# Side-chain substitutions in a minibinder against a DUF7768 domain-containing protein

The starting design was a helical minibinder of 76 residues, modelled with its first and third helices lying against the target, a DUF7768 domain-containing protein.

Starting design: GLERHAQRLVSAIDNPGNPDEFEAAIQEVKAQLEVEKRMLAAMEPGTEAAEDKKIFIEPAEKIIRDAEKRLAELRQ

Target: MKLVYTAISKKLFYFKMHISKFVLEKDCIPLNPYMLWEYFMLDTIERDKIREANNTLVEKADELWVFGEVSDGVLAEIKLAKERQKPIKYFAVVDSKEIKEISKDEIEFEKELENTSKDEL

Structure prediction before any mutation:
Amino acid sequence: MKLVYTAISKKLFYFKMHISKFVLEKDCIPLNPYMLWEYFMLDTIERDKIREANNTLVEKADELWVFGEVSDGVLAEIKLAKERQKPIKYFAVVDSKEIKEISKDEIEFEKELENTSKDEL
Amino acid sequence: GLERHAQRLVSAIDNPGNPDEFEAAIQEVKAQLEVEKRMLAAMEPGTEAAEDKKIFIEPAEKIIRDAEKRLAELRQ
């Protein structure tokens, strides 16, 4: 089974388990940072250490799958995956129910990235 | 808390089962959301902690709206 890093919009935080289930149903192993760092790691580890760990996971994964809007953190993960020539897929959650694959042209950026070009995806 | 109840509701939207139990799950998330809103109201505005809490409130409100739409469909 391929190892897939799930780069997830914070607006989809509550869907983290639903997303992991979706990845597993596609015969891939979900490497989900929201499920790895959830319990004893929040507020007890520096953010830079968590980011360093996530970057290592992106490098070790076979693919990067992006869910929801792209933040600065997710964009950094996309750029790393591109640099490592890893396949990237994009998804949206529709009506709080369906996870649907979309093209990179359909990706929305979070507000702080409103001036960012889709060429960076 | 809100996180656990909202995650359970997300799982239930796809396969709700009994409409009365589904409605009860919606009401539980609403109750937890009200607790979070009251905590936010007690926080100093403009702080990082207050802004972080706002970030989790809005997505929970969307989940409730979508779940209520799903419930209405089940009861037609």

Every structure and binding outcome described here was predicted by computer rather than measured.

Much of the binder sat over the target loop running from K10 to F15. The target's Y14 was surrounded by the binder's L2, A6 and Q7 from helix 1 and F56, P59, A60 and I63 from helix 3. Along helix 1, E3 formed a salt bridge with target K16, V10 rested against target F15 and H18, and I13 reached a second target loop at S96 and K97.

Near one end of helix 3, the binder's E48 paired with target R47, and toward the other, D66 hydrogen-bonded to target S96. Some like charges also faced each other: the binder's E3, D66 and R70 lay near the target's E38, D95 and K97, respectively.

Each round was compared with the working design, meaning the best sequence up to that point.

## Round 1: A6L

The substitution A6L, in helix 1, was expected to hurt. Alanine had touched target Y14, and leucine did the same, so the extra bulk brought no new partner. A small side chain may fit better in the crowd around that ring. Binder E3 no longer lay near target E38, but any relief was not enough, and alanine was kept.

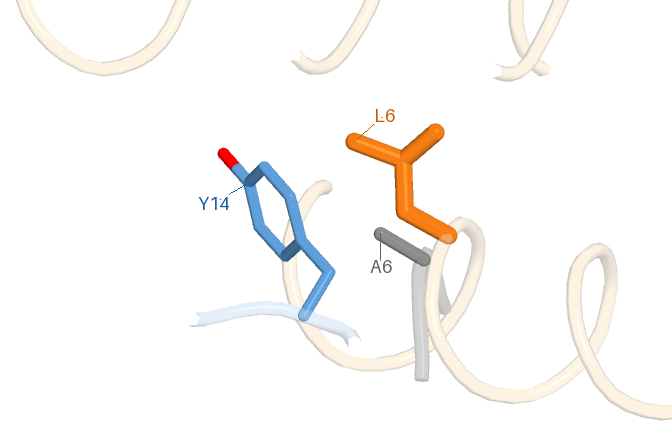
A6L beside target Y14, with the old side chain in gray, the new one in orange and the target in blue. Dashes in these pictures mark polar contacts in a single prediction; a bond that most other predictions lack is treated as absent in the text.

## Round 2: F56L+D66A

With F56L+D66A, predicted binding was far weaker. Binder F56 had lain against target F13 and Y14, while D66 had hydrogen-bonded to target S96. The variant could not be placed reliably on the target, so its contacts were unknown. Helix 3 lost an aromatic ring and a hydrogen-bonding group at once, and either loss could have mattered. Both substitutions were dropped.

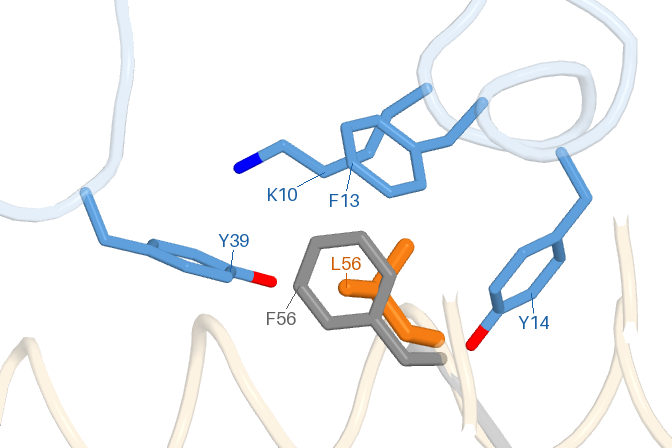
F56L with target K10, F13, Y14 and Y39.

## Round 3: P59Q

P59Q came out ahead in the prediction. Proline, in helix 3, had simply rested against target K11 and Y14. Glutamine kept those contacts, added target L12, and hydrogen-bonded to the target backbone at K10, K11, F13 and Y14. An amide can both donate and accept hydrogen bonds, which probably suited the loop's exposed backbone, and removing proline may also have eased the helix.

Nearby, binder D52 gained a salt bridge with target K10, and binder I55 and F56 picked up target K11 and K10, respectively, although F56 lost its backbone hydrogen bond to target Y14. P59Q entered the working design.

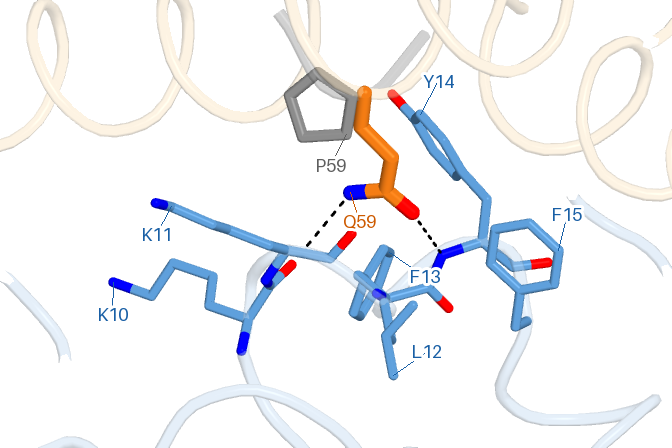
P59Q against target residues K10 through F15.

## Round 4: L2Y+Q59K

The L2Y+Q59K variant was expected to be a much weaker binder. Binder L2 had touched target Y14, and Q59 had bonded to the loop backbone, but no dependable arrangement emerged for their replacements. Lysine's side chain cannot accept hydrogen bonds as an amide does, and tyrosine may have been too large at position 2. The two effects could not be separated, and neither substitution was kept.

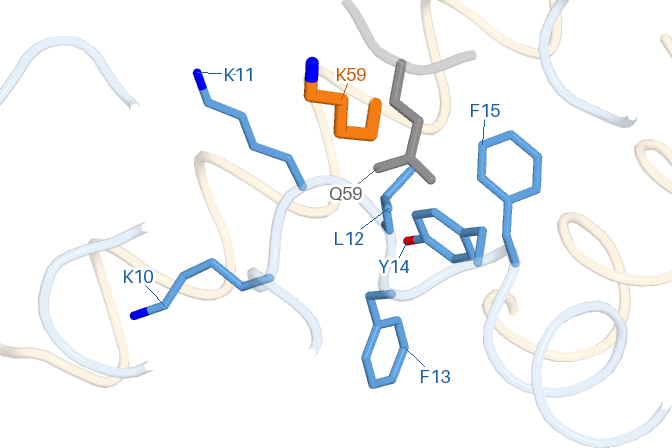
Q59K beside target residues K10 through F15.

## Round 5: Q7R+I63M

Q7R+I63M came out behind in the prediction. Binder Q7 had touched target Y14, whereas arginine lay against target M17. Methionine at 63 met target Y14 and F15, as isoleucine had. Elsewhere, binder D52 gained packing against target K10, while Q59 lost its hydrogen bond to that residue's backbone. This disturbance may have contributed, but it could not be traced to either substitution. The working design stayed as it was.

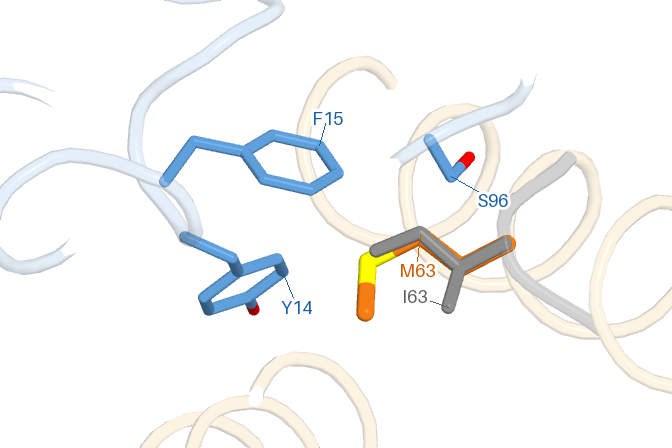
I63M near target Y14, F15 and S96.

## Round 6: D14Y

Predicted binding was weaker with D14Y, in the binder's first helix. The aspartate had only grazed target H18, K21 and K97, and the new tyrosine formed a hydrogen bond with target K21. The contacts did not explain the setback, a reminder that an added hydrogen bond need not improve a design. Aspartate was retained.

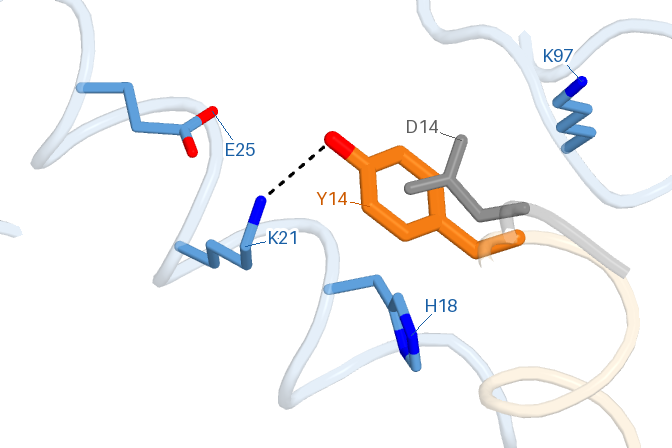
The binder's D14Y among target H18, K21, E25 and K97.

## Round 7: F56L+D66P

F56L+D66P was expected to hurt badly. In the working design, F56 had met target K10, F13 and Y14, and D66 had engaged target D95 and S96. The variant had no trustworthy bound position from which to read new contacts. As in round 2, both the ring and the carboxylate were gone, and proline may additionally have distorted helix 3. The pair was discarded.

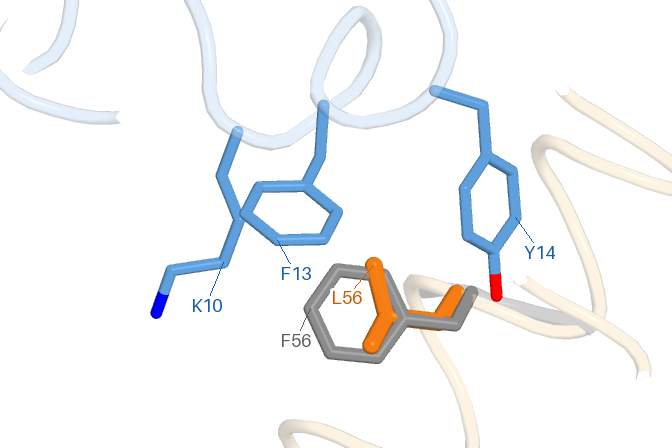
F56L with target K10, F13 and Y14, the variant overlaid on the earlier design's pose.

## Round 8: Q59F

Q59F came out far behind in the prediction. Where glutamine had been tied into the target loop, phenylalanine left the binder's placement uncertain. Its bulky ring has no polar group to offer backbone atoms, which suggested that hydrophobic surface could not stand in for the amide's hydrogen bonds. Glutamine stayed.

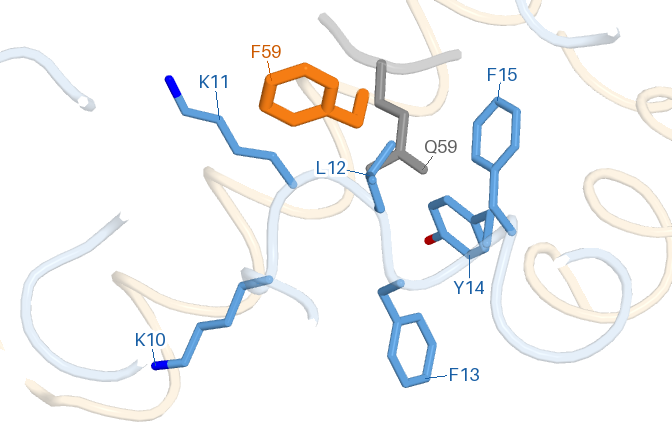
Q59F alongside target residues K10 through F15.

## Round 9: F56V

F56V made predicted binding much weaker. Phenylalanine had spanned target K10, F13 and Y14, but valine reached only Y14, and binder I13 also lost touch with target S96. Because this substitution came alone, it showed that position 56 mattered in its own right. A broad ring probably covered this patch in a way that a smaller aliphatic group could not, which would also fit both F56L variants. Phenylalanine was kept.

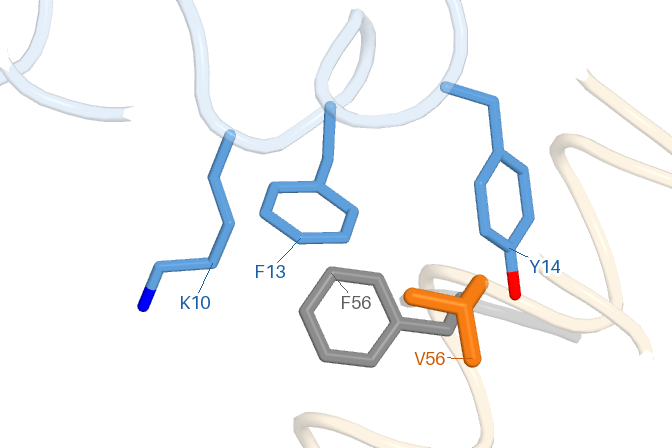
F56V facing target K10, F13 and Y14.

## Round 10: I55V

I55V came out about level in the prediction. Valine, like isoleucine, leaned from helix 3 onto target K10 and K11. The hydrocarbon portions of those lysines seemed to be served about as well by a side chain one carbon smaller. With no clear gain, the working design kept isoleucine.

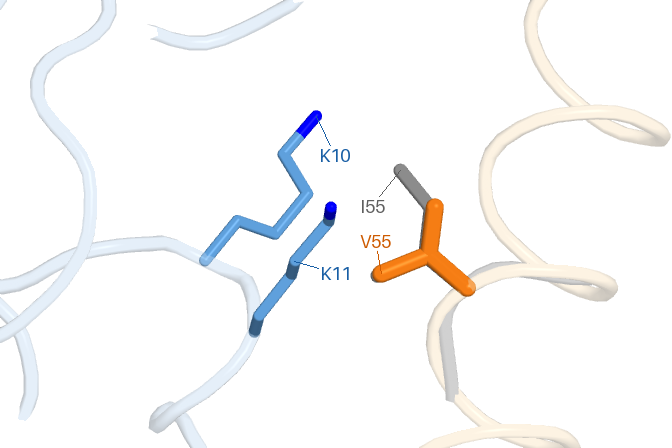
I55V next to target K10 and K11.

## Round 11: D66T

The D66T variant was expected to be a far weaker binder. Aspartate had hydrogen-bonded to both the side chain and the backbone of target S96, despite sitting against the negatively charged target D95. Threonine merely touched S96. Binder I13 also lost target S96, while D52 gained packing against target K10.

The like-charge pairing at position 66 disappeared, as did the one between binder R70 and target K97. The lost hydrogen bonds were therefore probably worth much more than the repulsion cost, and D66 remained.

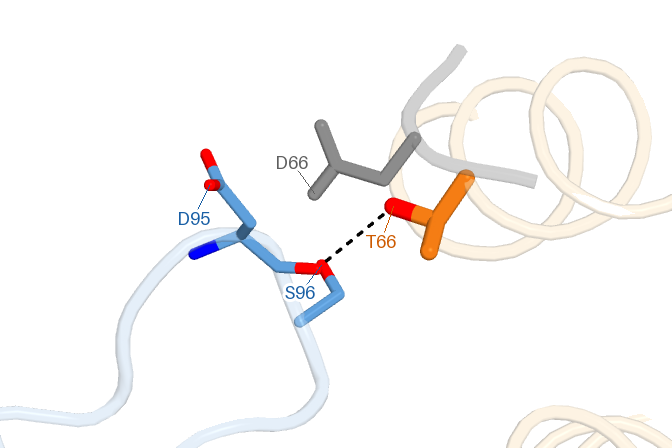
D66T opposite target D95 and S96.

## Round 12: Q7E+V10I

Predicted binding was stronger with Q7E+V10I, both in helix 1. Glutamate at 7 kept glutamine's contact with target Y14, touched target M17 and formed a salt bridge with target K16. Isoleucine at 10 held valine's contacts with target F15 and H18 and extended to Y14. Charge pairing and fuller hydrophobic packing were both plausible contributors, though neither substitution was tested alone. Both were carried forward.

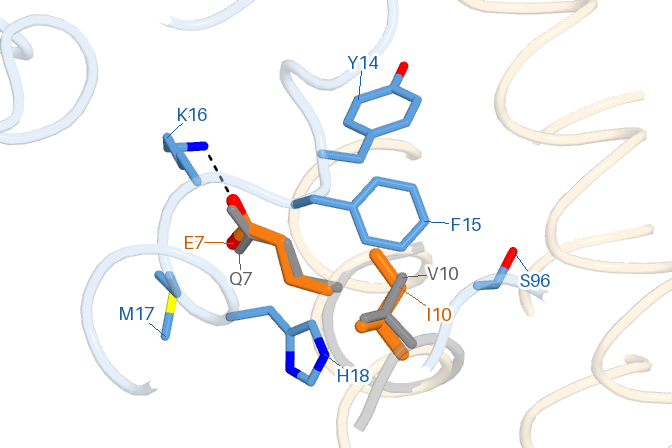
Q7E+V10I with target Y14, F15, K16, M17, H18 and S96.

## Round 13: R70W

R70W, in helix 3, was expected to help. Arginine had placed a positive charge near target K97. Tryptophan instead lay against target D95 and K97 and hydrogen-bonded to the D95 backbone. The gain probably came from exchanging a repulsion for an uncharged indole, whose flat face can cover a lysine's carbon chain while its NH donates a hydrogen bond. R70W joined the working design.

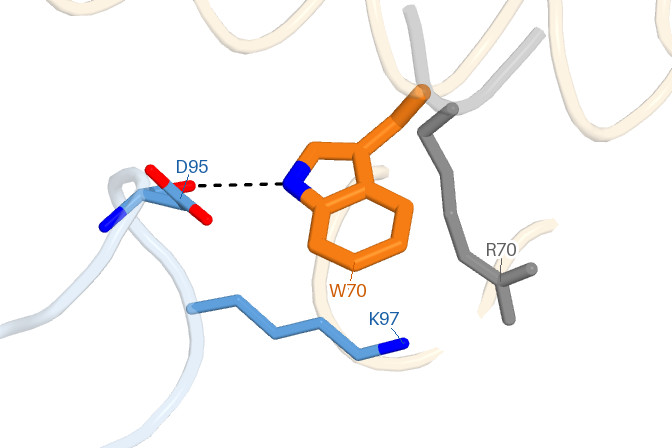
R70W beside target D95 and K97.

## Round 14: Q59Y

The prediction put Q59Y behind the working design. Tyrosine touched target K10, K11 and Y14 but made none of glutamine's hydrogen bonds to the backbone. Binder F56 regained its backbone hydrogen bond to target Y14, yet I55 lost target K10 and K11, and E3 lost target Y14. Again, a ring seemed a poor replacement for the amide. The penalty was smaller than for Q59F, although the working design had changed in between. Glutamine was retained.

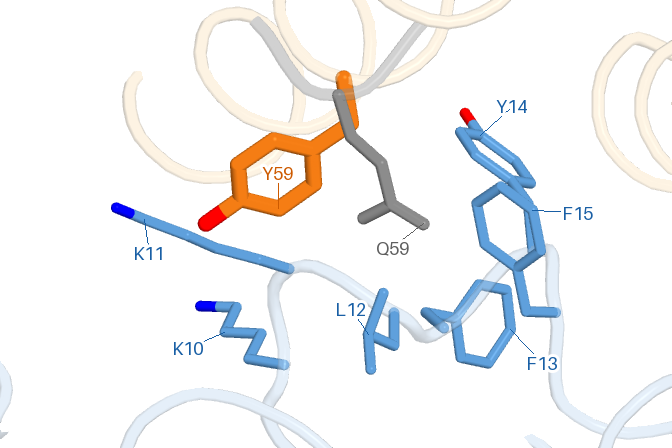
Q59Y against target residues K10 through F15.

## Round 15: E3R+D52E

E3R+D52E left predicted binding essentially unchanged. Binder E3 had paired with target K16 while lying near the like-charged target E38. Arginine reversed this, pairing with E38 and lying near K16, and it still touched target F13 and Y14. At 52, glutamate preserved aspartate's salt bridge with target K10. Each looked like an even trade, though opposing effects could not be excluded. Neither was adopted.

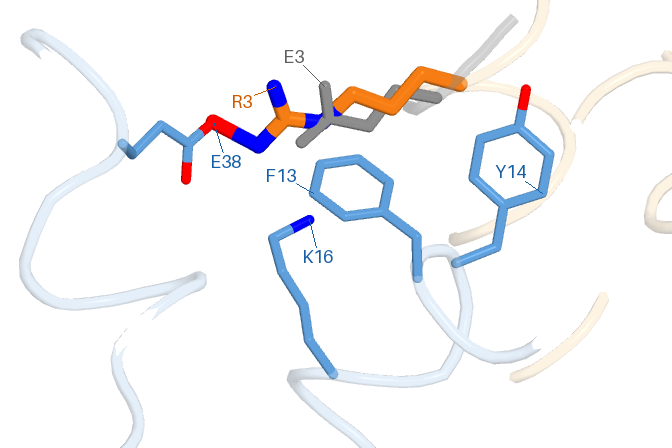
E3R among target F13, Y14, K16 and E38.

## Round 16: Q59D

Q59D was expected to hurt severely. Aspartate still touched target K11 and Y14, but the contact with target L12 and glutamine's hydrogen bonds to the backbone were gone. Binder I55 also lost target K11. New hydrogen bonds from binder E3 to target Y39 and from F56 to target Y14 did not compensate. Polarity alone was apparently insufficient, since aspartate is shorter than glutamine and its charged side chain cannot donate to backbone carbonyls. Q59 stayed in place.

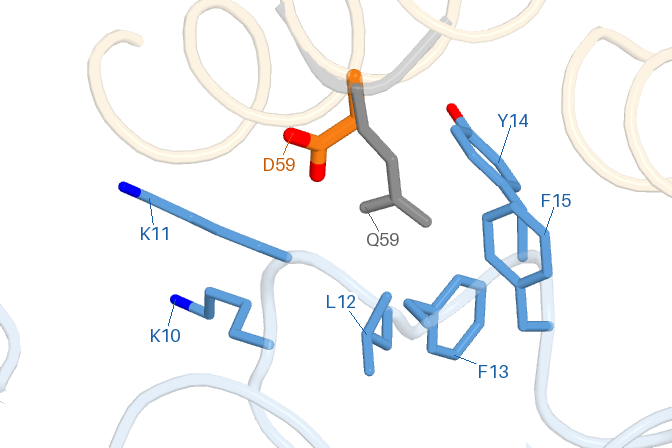
Q59D near target residues K10 through F15.

## Round 17: I55V

Tried again, now alongside Q7E+V10I+R70W, I55V was expected to make little difference. Either side chain rested on target K10 and K11, as in round 10. Agreement across two backgrounds supported the idea that isoleucine's extra carbon added little here. The working design was left alone.

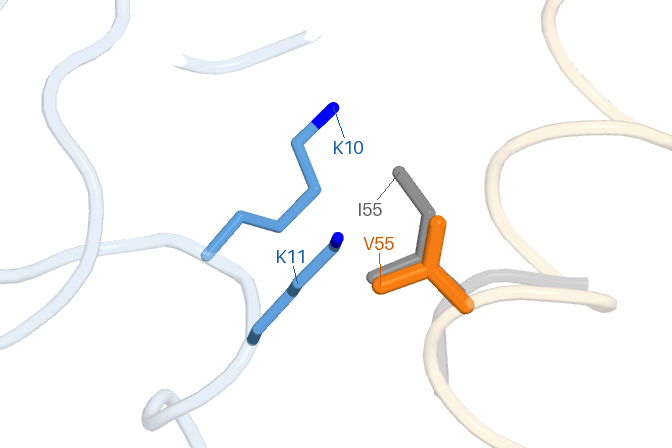
I55V with target K10 and K11.

## Round 18: E48R

E48R came out roughly even in the prediction. Glutamate had formed a salt bridge with target R47, whereas arginine sat near the positive charges of target K10 and R47. The contacts alone would have suggested a penalty. Perhaps these flexible side chains were exposed enough for water to screen their charges. Glutamate was kept.

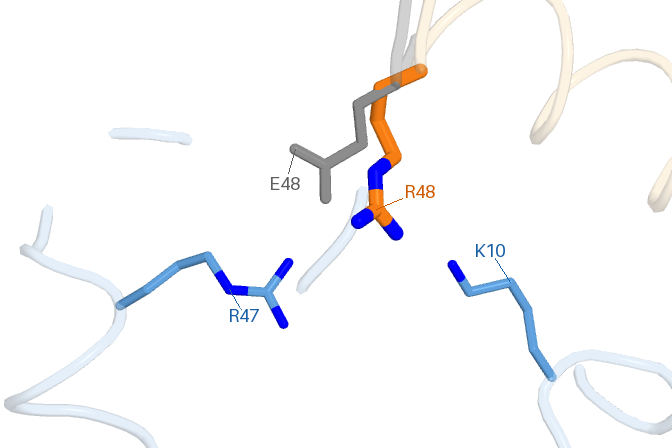
E48R near target K10 and R47.

## The final design

The best design of the series carried Q7E+V10I+P59Q+R70W. It was expected to be a far stronger binder than the starting design, and its interface was modelled with confidence.

Final design: GLERHAERLISAIDNPGNPDEFEAAIQEVKAQLEVEKRMLAAMEPGTEAAEDKKIFIEQAEKIIRDAEKWLAELRQ

In its model, binder E7 kept its contacts with target K16 and M17, though no longer with Y14. Binder D14 and K69 also formed salt bridges with target K21 and D95, respectively.

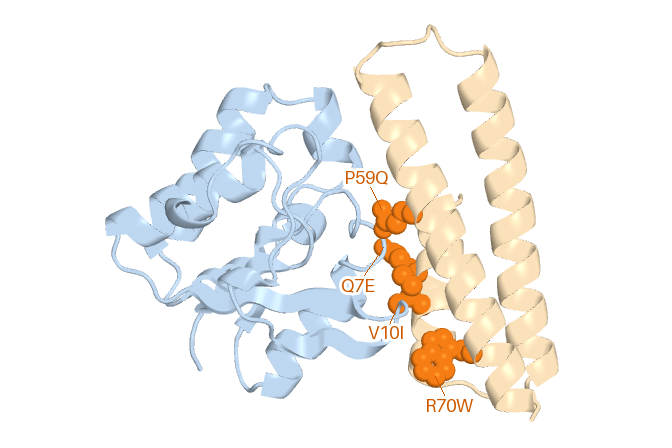
The whole final complex, with the target in pale blue, the binder in pale orange and the side chains that differ from the start as orange spheres.

## What this target wants from a binder

The predictions favored a binder that engaged two target loops. At the K10 to F15 loop, they favored glutamine at binder position 59 to bond with the backbone, and phenylalanine at 56 to cover target K10, F13 and Y14. Nonpolar binder residues at 2, 6, 10 and 63 completed the surroundings of target Y14, with alanine preferred to leucine at 6. Isoleucine at 10 and glutamate at 7, the latter paired with target K16, were favored as a pair.

At the target's D95 to K97 loop, the predictions favored aspartate at binder position 66, hydrogen-bonded to target S96, and tryptophan over arginine at 70, against target D95 and K97.

They argued against aromatic residues or aspartate at binder position 59, shrinking the side chain at 56, giving up the hydrogen bonds at 66, and tyrosine at 14. Valine at 55, a charge reversal at 48 and the E3R+D52E pair were tolerated. Overall, predicted binding seemed to depend more on well-placed hydrogen bonds and close packing against the two loops than on matching every charge.